The target is an IclR family transcriptional regulator domain-containing protein from Fusobacteriaceae.

Target sequence: MKALYIYLEELSLKFKETFKVSVFDKNKIRVIASVESNDYYKITVPENAIFPLHAGAASKILICQLTEKKLNSLLPETLPKYTENTITSRDILKKELFKVNIKKIAFDNMEHSNTISAVAIPIYDKNNKIIAALSCPFFSNNTNESHINEIIIAMKDISEKISTTLINMSF

Starting nanobody, numbered sequentially along the chain: EVKLVESGGGLVQPGGSLRLSCAASGSIISDLIVGWYRQTPGKQRDLVADISIFGILIYGDSVKGRFTISRDNTKNTVYLQMNSLKPEDTAVYYCYGQNKYKTTYWGQGTQVTVSS

Predicted starting complex, target first:
Amino acid sequence: MKALYIYLEELSLKFKETFKVSVFDKNKIRVIASVESNDYYKITVPENAIFPLHAGAASKILICQLTEKKLNSLLPETLPKYTENTITSRDILKKELFKVNIKKIAFDNMEHSNTISAVAIPIYDKNNKIIAALSCPFFSNNTNESHINEIIIAMKDISEKISTTLINMSF
Amino acid sequence: EVKLVESGGGLVQPGGSLRLSCAASGSIISDLIVGWYRQTPGKQRDLVADISIFGILIYGDSVKGRFTISRDNTKNTVYLQMNSLKPEDTAVYYCYGQNKYKTTYWGQGTQVTVSS
Repeated sequence: MKALYIYLEELSLKFKETFKVSVFDKNKIRVIASVESNDYYKITVPENAIFPLHAGAASKILICQLTEKKLNSLLPETLPKYTENTITSRDILKKELFKVNIKKIAFDNMEHSNTISAVAIPIYDKNNKIIAALSCPFFSNNTNESHINEIIIAMKDISEKISTTLINMSF
Repeated sequence: EVKLVESGGGLVQPGGSLRLSCAASGSIISDLIVGWYRQTPGKQRDLVADISIFGILIYGDSVKGRFTISRDNTKNTVYLQMNSLKPEDTAVYYCYGQNKYKTTYWGQGTQVTVSS
């Protein structure tokens, strides 16, 4: 647990953004660790927060390897709408998830909140199974390509250390 | 109504270069996620490269460092510069676009063959 927060703190201090680790647990998207930036304007994510399955970058990472049968059991054909950008069709979501699994990265462009976007990457176990998502929510008006690119690189660079920490925590 | 038309495929020797083009009509490419997939017979389409909603460039592992995706919004066209081509790059290359509602559009494909 301490090592997980140390890695998130390093990311948060370097980029002045909030970073979180989420898991798919009991059919829900649960935040298990979050470190907020020290900036005056920051995104707050409570530990143990629950997120919708179909809206959010971390959510898409965590469910992209689920079978079609499992997805059908968890989600209705028409999905709740939060914003004009929310995916509201289960069939369209399945196509998006297929691409997320190929790209090994997910983006959220105001799909859950009109003011927040995010990027997320998978954290794998030794069998290449997704066990968590590492994600960075950010205010949508802060869409600087160079900044987001550096965040993605840094998240990928630290992802194996996060994987090792999570495996040792017996999730 | 959105149409994507690929061009620039062909036969090239190993180590050679090709530039693929994808012209879009019926939508503005700056409103789309745009990119390239490729497919060999009997296999699923595989990511080559795309330009995501934040302008982030994503490359497949096997082409990273050799291929460059770009777009020209004034020509409504996306490009794939392919350098250091290998026989395993032989495939049909498909341009694709995705709008904000996650609707995906595919071109008809262009053949790239890398052979001595």

All structures and binding effects described here are computed predictions, and none has been measured in the laboratory.

The first round puts tryptophan in place of Ser52 and tyrosine in place of Phe54, both in the nanobody's CDR2, and predicted affinity decreases. In the starting design, Ser52 grazes the target's Phe107, while Phe54 lies against the target's Phe107, Ser117, Phe138, Thr143 and Ile148. The variant cannot be placed reliably. Added bulk may crowd this largely hydrophobic patch, but either substitution could be responsible.

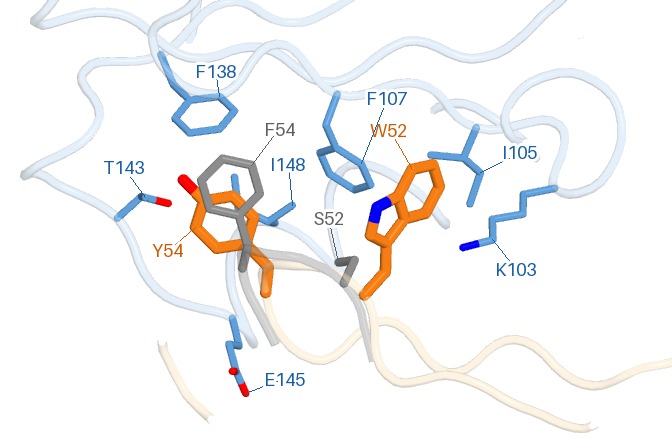
Tryptophan at 52 and tyrosine at 54 near the target's Phe107 and Phe138, with old side chains gray, new ones orange and target residues blue. These views use one predicted model apiece and draw its polar contacts as dashes; a bond that most other predictions lack is treated as absent in the text.

Valine in place of Phe54, tried alone, is expected to hurt badly. No dependable binding geometry emerges. Valine keeps the hydrophobic character, so the likely loss is the ring's reach and flat face, which suit the target's Phe107 and Phe138.

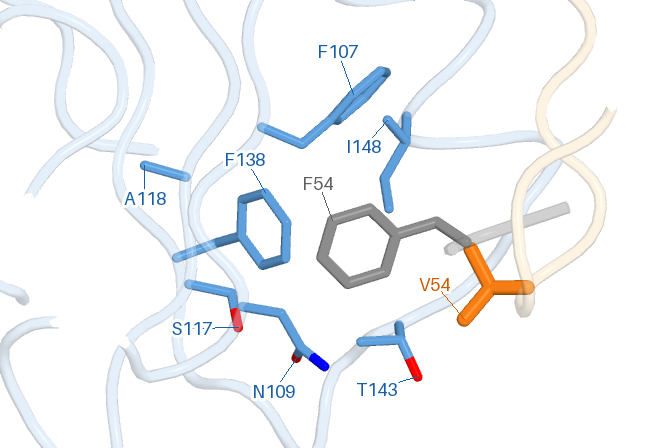
Valine in place of Phe54, overlaid on the parent's pose near the target's Phe107, Ser117 and Phe138.

Round three combines isoleucine in place of Val34 in CDR1 with valine in place of Ile56 in CDR2. Predicted affinity increases, and this becomes the parent, the design on which further substitutions are made. Position 34 has no persistent contact with the target either way. Val56 retains the target's Phe107 and Ile152 but gives up Glu145 and Ile148. These contacts do not explain the gain, and the credit cannot be divided.

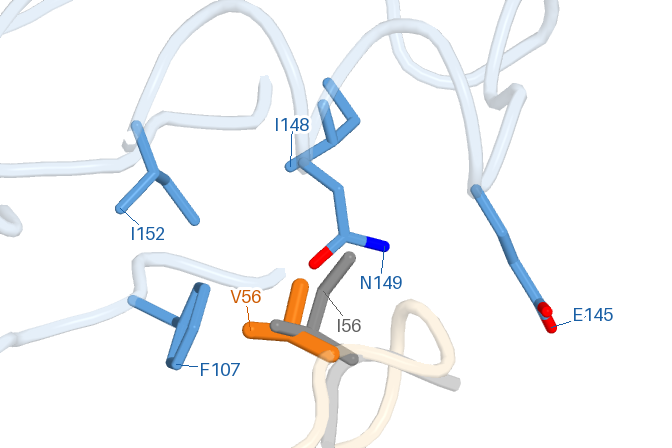
Valine in place of Ile56 near the target's Phe107, Ile148 and Ile152.

With asparagine in place of Phe54 and glutamine in place of Tyr96 in CDR3, predicted affinity decreases sharply. In the parent, Tyr96 hydrogen-bonds to the target's Lys103 and Phe54 rests on its Phe107, Ser117 and Phe138. The variant has no trustworthy pose. A small polar amide seems a poor match for that aromatic patch, though the glutamine may contribute too.

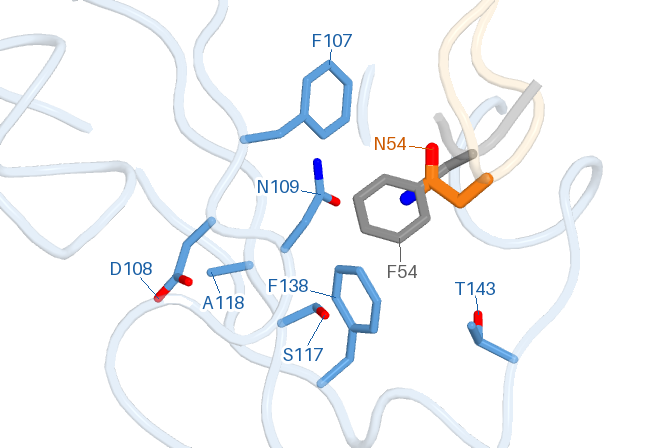
Asparagine in place of Phe54 near the target's Phe107, Ser117 and Phe138.

Phenylalanine in place of Ser52, together with histidine in place of Gly55, is expected to hurt. Phe52 contacts the target's Phe107, as the serine does. His55 leans on the target's Glu145, where glycine only brushes Glu145 and Asn149. Meanwhile the binder's Phe54 loses the target's Ser117, suggesting that larger neighbours nudge the ring out of position.

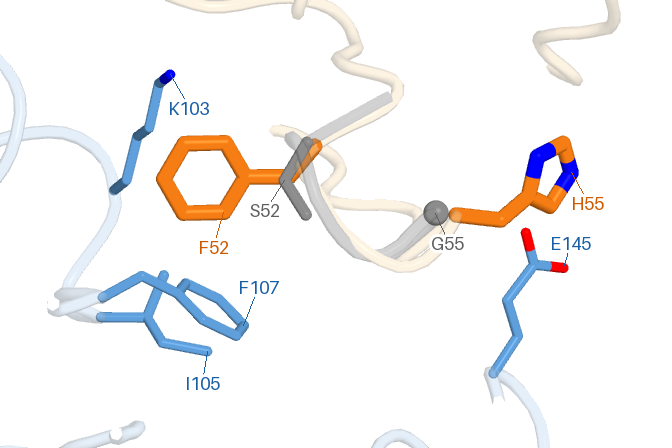
Phenylalanine at 52 and histidine at 55 near the target's Phe107 and Glu145.

Next come isoleucine in place of Phe54 and isoleucine in place of Gly55, and predicted affinity decreases steeply. No reliable complex is modelled. The pair removes the ring that meets the target's Phe107 and Phe138 and puts a branched side chain where glycine approaches its Glu145 and Asn149. Either could plausibly unseat the loop.

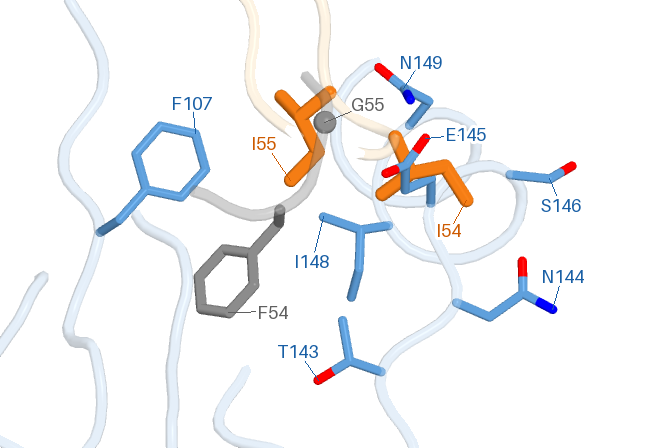
Isoleucines at 54 and 55, overlaid on the parent's pose near the target's Phe107, Glu145 and Asn149.

In CDR3, tyrosine in place of Lys102 is expected to hurt. The lysine lies along the target's Ile87, Ile92 and Glu96 and forms salt bridges with its Glu96 and Glu111, despite sitting near the like-charged Lys60. Tyrosine preserves the packing and hydrogen-bonds to Lys60 and Glu111, but cannot form salt bridges. Pairing with the glutamates appears to be worth more than relieving the repulsion.

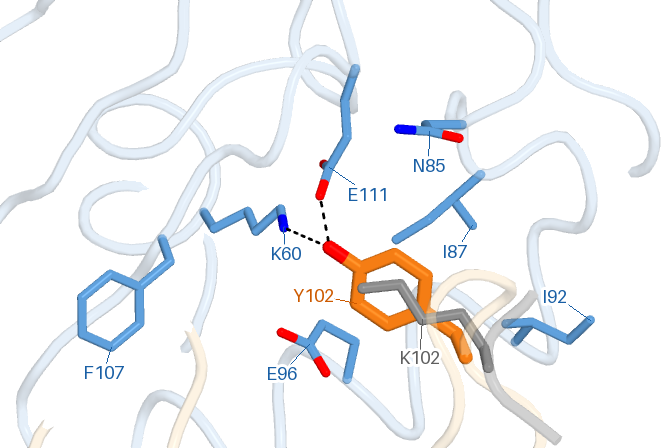
Tyrosine in place of Lys102 among the target's Lys60, Ile87, Ile92, Glu96 and Glu111.

Round eight pairs glycine in place of Asp50 in CDR2 with tyrosine in place of Phe54. Predicted affinity decreases greatly, and the binder's placement becomes uncertain. Glycine cannot make the aspartate's salt bridge to the target's Lys103, and tyrosine brings a hydroxyl to a mostly nonpolar patch. Both are plausible costs, but they are not separated here.

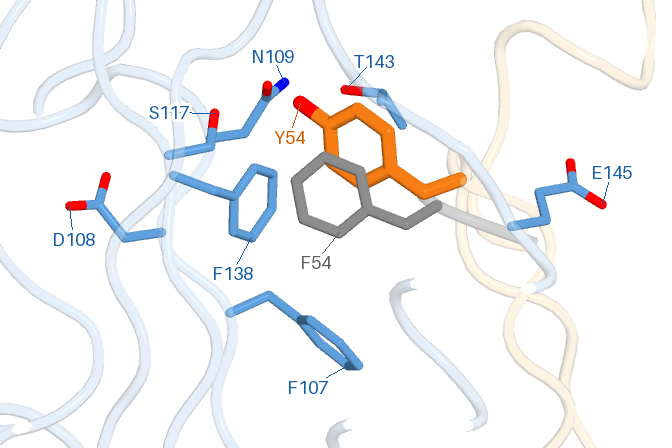
Tyrosine in place of Phe54, overlaid on the parent's pose near the target's Phe107, Ser117 and Phe138.

Glutamate in place of Ile33, in CDR1, is expected to help, and it is carried forward into the new parent. The isoleucine only skims the target's Lys103, whereas glutamate forms salt bridges with both Lys99 and Lys103, which lie a helical turn apart. The binder's Asp50 also gains packing against Lys103, and its Gln98 gains a hydrogen bond to Lys99. The benefit probably comes from giving this positive surface a complementary charge.

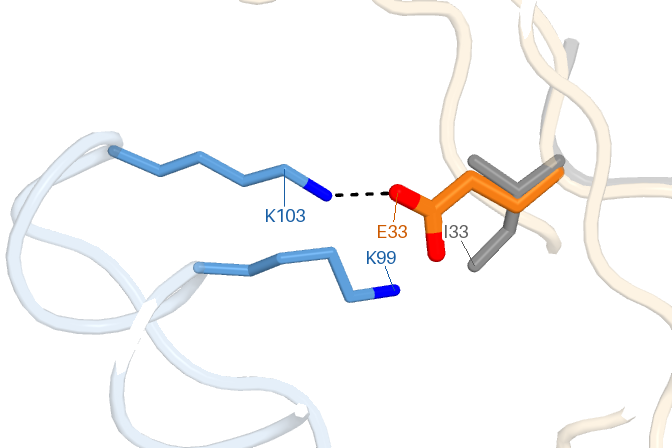
Glutamate in place of Ile33 beside the target's Lys99 and Lys103.

Histidine in place of Asp50 and histidine in place of Tyr96 bring a large decrease in predicted affinity. In the parent, Asp50 pairs with the target's Lys103, and Tyr96 now packs against and hydrogen-bonds to its Lys99. The variant binds in a different modelled pose, with His50 just reaching the target's Thr115 and His96 making no lasting contact. Those lysine interactions may help set the binder's orientation.

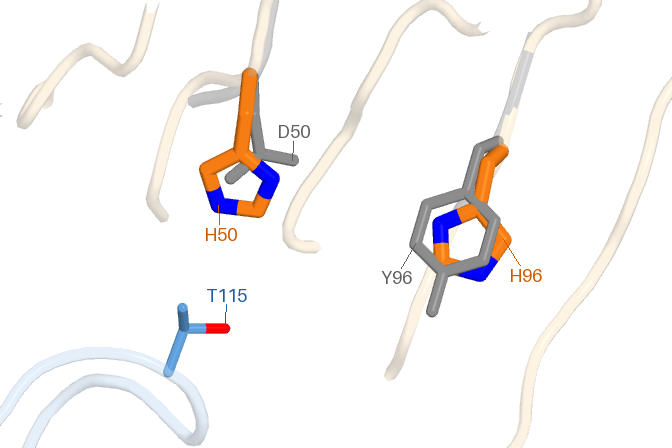
Histidines at 50 and 96 with the target's Thr115, the parent overlaid on the variant's pose.

Phenylalanine in place of Ile53 with leucine in place of Phe54 shifts the CDR2 ring along by one position, and predicted affinity decreases. Ile53 touches the target's Asn109, and Phe53 extends this to Phe107 and Ser117. Leu54, however, keeps only the target's Phe138, letting go of Phe107, Asn109, Ser117 and Ile148. A ring next door apparently does not make up for the one removed.

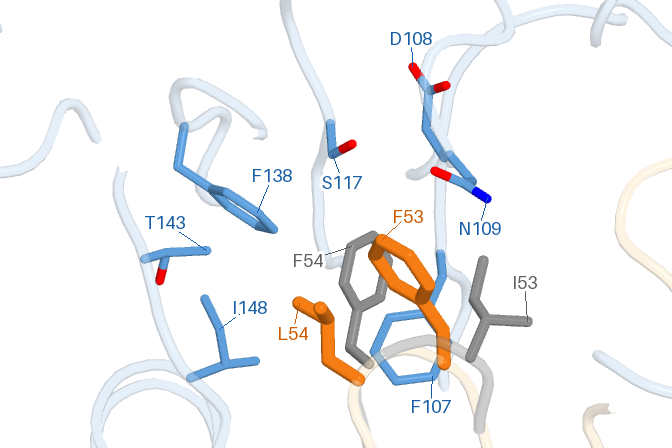
Phenylalanine at 53 and leucine at 54 near the target's Phe107, Asn109, Ser117 and Phe138.

Arginine in place of Lys102 leaves predicted affinity essentially unchanged, and the parent stays. Arginine reproduces the packing on the target's Ile87 and Ile92, the salt bridges to its Glu96 and Glu111, and the proximity to Lys60. Taken with the tyrosine result, this suggests that the site prefers a long, positive side chain of either kind.

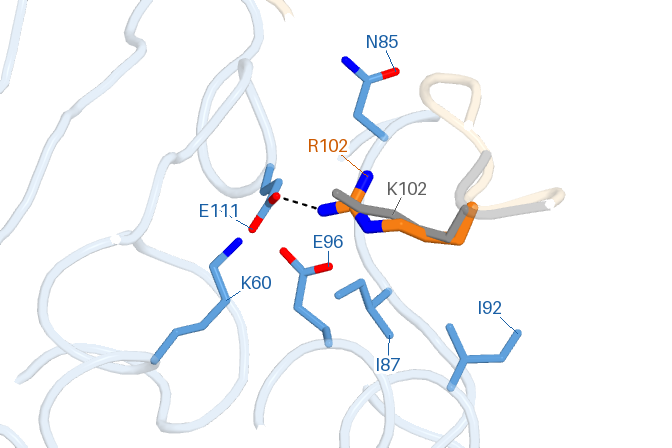
Arginine in place of Lys102 among the target's Ile87, Ile92, Glu96 and Glu111.

Proline in place of Ser52, combined with isoleucine in place of Val56, is expected to hurt severely. Proline still meets the target's Phe107, and Ile56 adds the target's Asn149 to the valine's contacts with Phe107, Ile148 and Ile152. Nothing in these contacts accounts for the drop. Proline restricts the backbone and lacks an amide hydrogen, so it may strain CDR2.

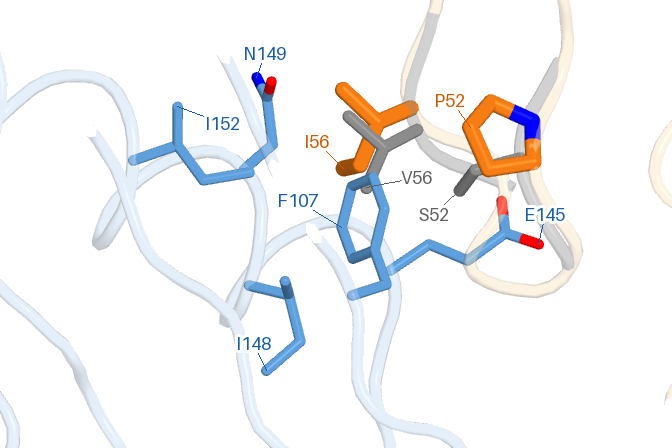
Proline at 52 and isoleucine at 56 near the target's Phe107, Ile148, Asn149 and Ile152.

Round fourteen takes isoleucine in place of Val56 with arginine in place of Lys102. The expected effect is about neutral, so neither is kept. Ile56 again reaches the target's Asn149, and Arg102 matches the lysine's contacts. Since arginine alone is also neutral, isoleucine at 56 seems to matter little. That points to proline as the trouble in the preceding round, and hints that Ile34 has a share in the gain of round three.

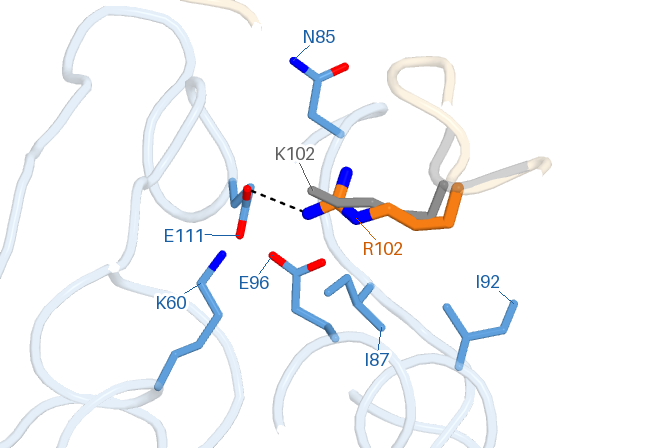
Arginine in place of Lys102 near the target's Lys60, Glu96 and Glu111.

With alanine in place of Val56 and glutamate in place of Tyr96, predicted affinity increases, and both substitutions are kept. Ala56 retains only the target's Phe107, releasing Ile148 and Ile152, while the backbone of the binder's Gly55 gains a hydrogen bond to the target's Asn149. The binder's new Glu96 forms a salt bridge with the target's Lys99, replacing the tyrosine's hydrogen bond and packing, and its Gln98 loses a hydrogen bond to that lysine. A closer backbone approach and better charge pairing are both plausible explanations, but neither substitution is tested alone.

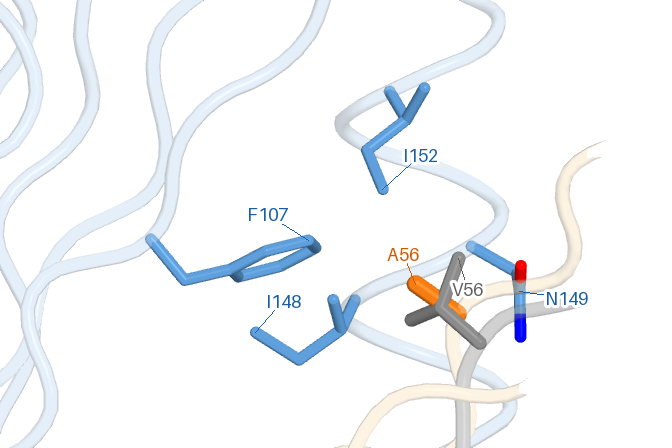
Alanine in place of Val56 near the target's Phe107, Ile148, Asn149 and Ile152.

This design is the best of the run. It differs from the start by Glu33, Ile34, Ala56 and Glu96, its predicted affinity is far higher, and its interface is modelled with confidence.

Final sequence: EVKLVESGGGLVQPGGSLRLSCAASGSIISDLEIGWYRQTPGKQRDLVADISIFGALIYGDSVKGRFTISRDNTKNTVYLQMNSLKPEDTAVYYCEGQNKYKTTYWGQGTQVTVSS

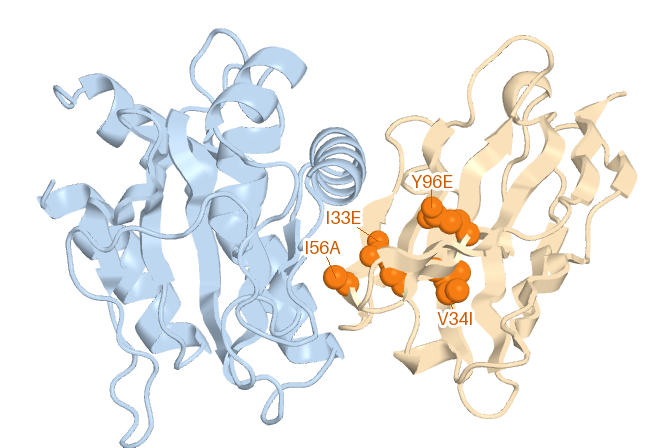
The final complex, with the target pale blue, the binder pale orange and the side chains that differ from the start as orange spheres.

For this target, the predictions favor phenylalanine at binder position 54, set against the target's Phe107, Asn109, Ser117 and Phe138. Every variant that replaces it fares worse, although only valine is tested alone. Around it they favor a compact CDR2, with serine at 52, glycine at 55 and alanine sufficient at 56. In the final model, the backbones of the binder's Gly55 and Leu57 hydrogen-bond to the target's Asn149.

They also favor matching charges. Acidic side chains at binder positions 33 and 50 meet the target's Lys103, and one at 96 meets its Lys99. Lysine or arginine at binder position 102 crosses the target's Ile87 and Ile92 to pair with its Glu96 and Glu111. Further support comes from contacts that no round tests: the binder's Leu47 on the target's Ile102, Ile58 on Lys103 and Ile105, Lys100 on Asn85, and Arg71 paired with Glu145.

The predictions argue against losing the phenylalanine at 54 or the positive charge at 102. On the less direct evidence of paired substitutions, they also argue against removing the acid at 50, adding bulk at 52 or 55, and placing proline at 52.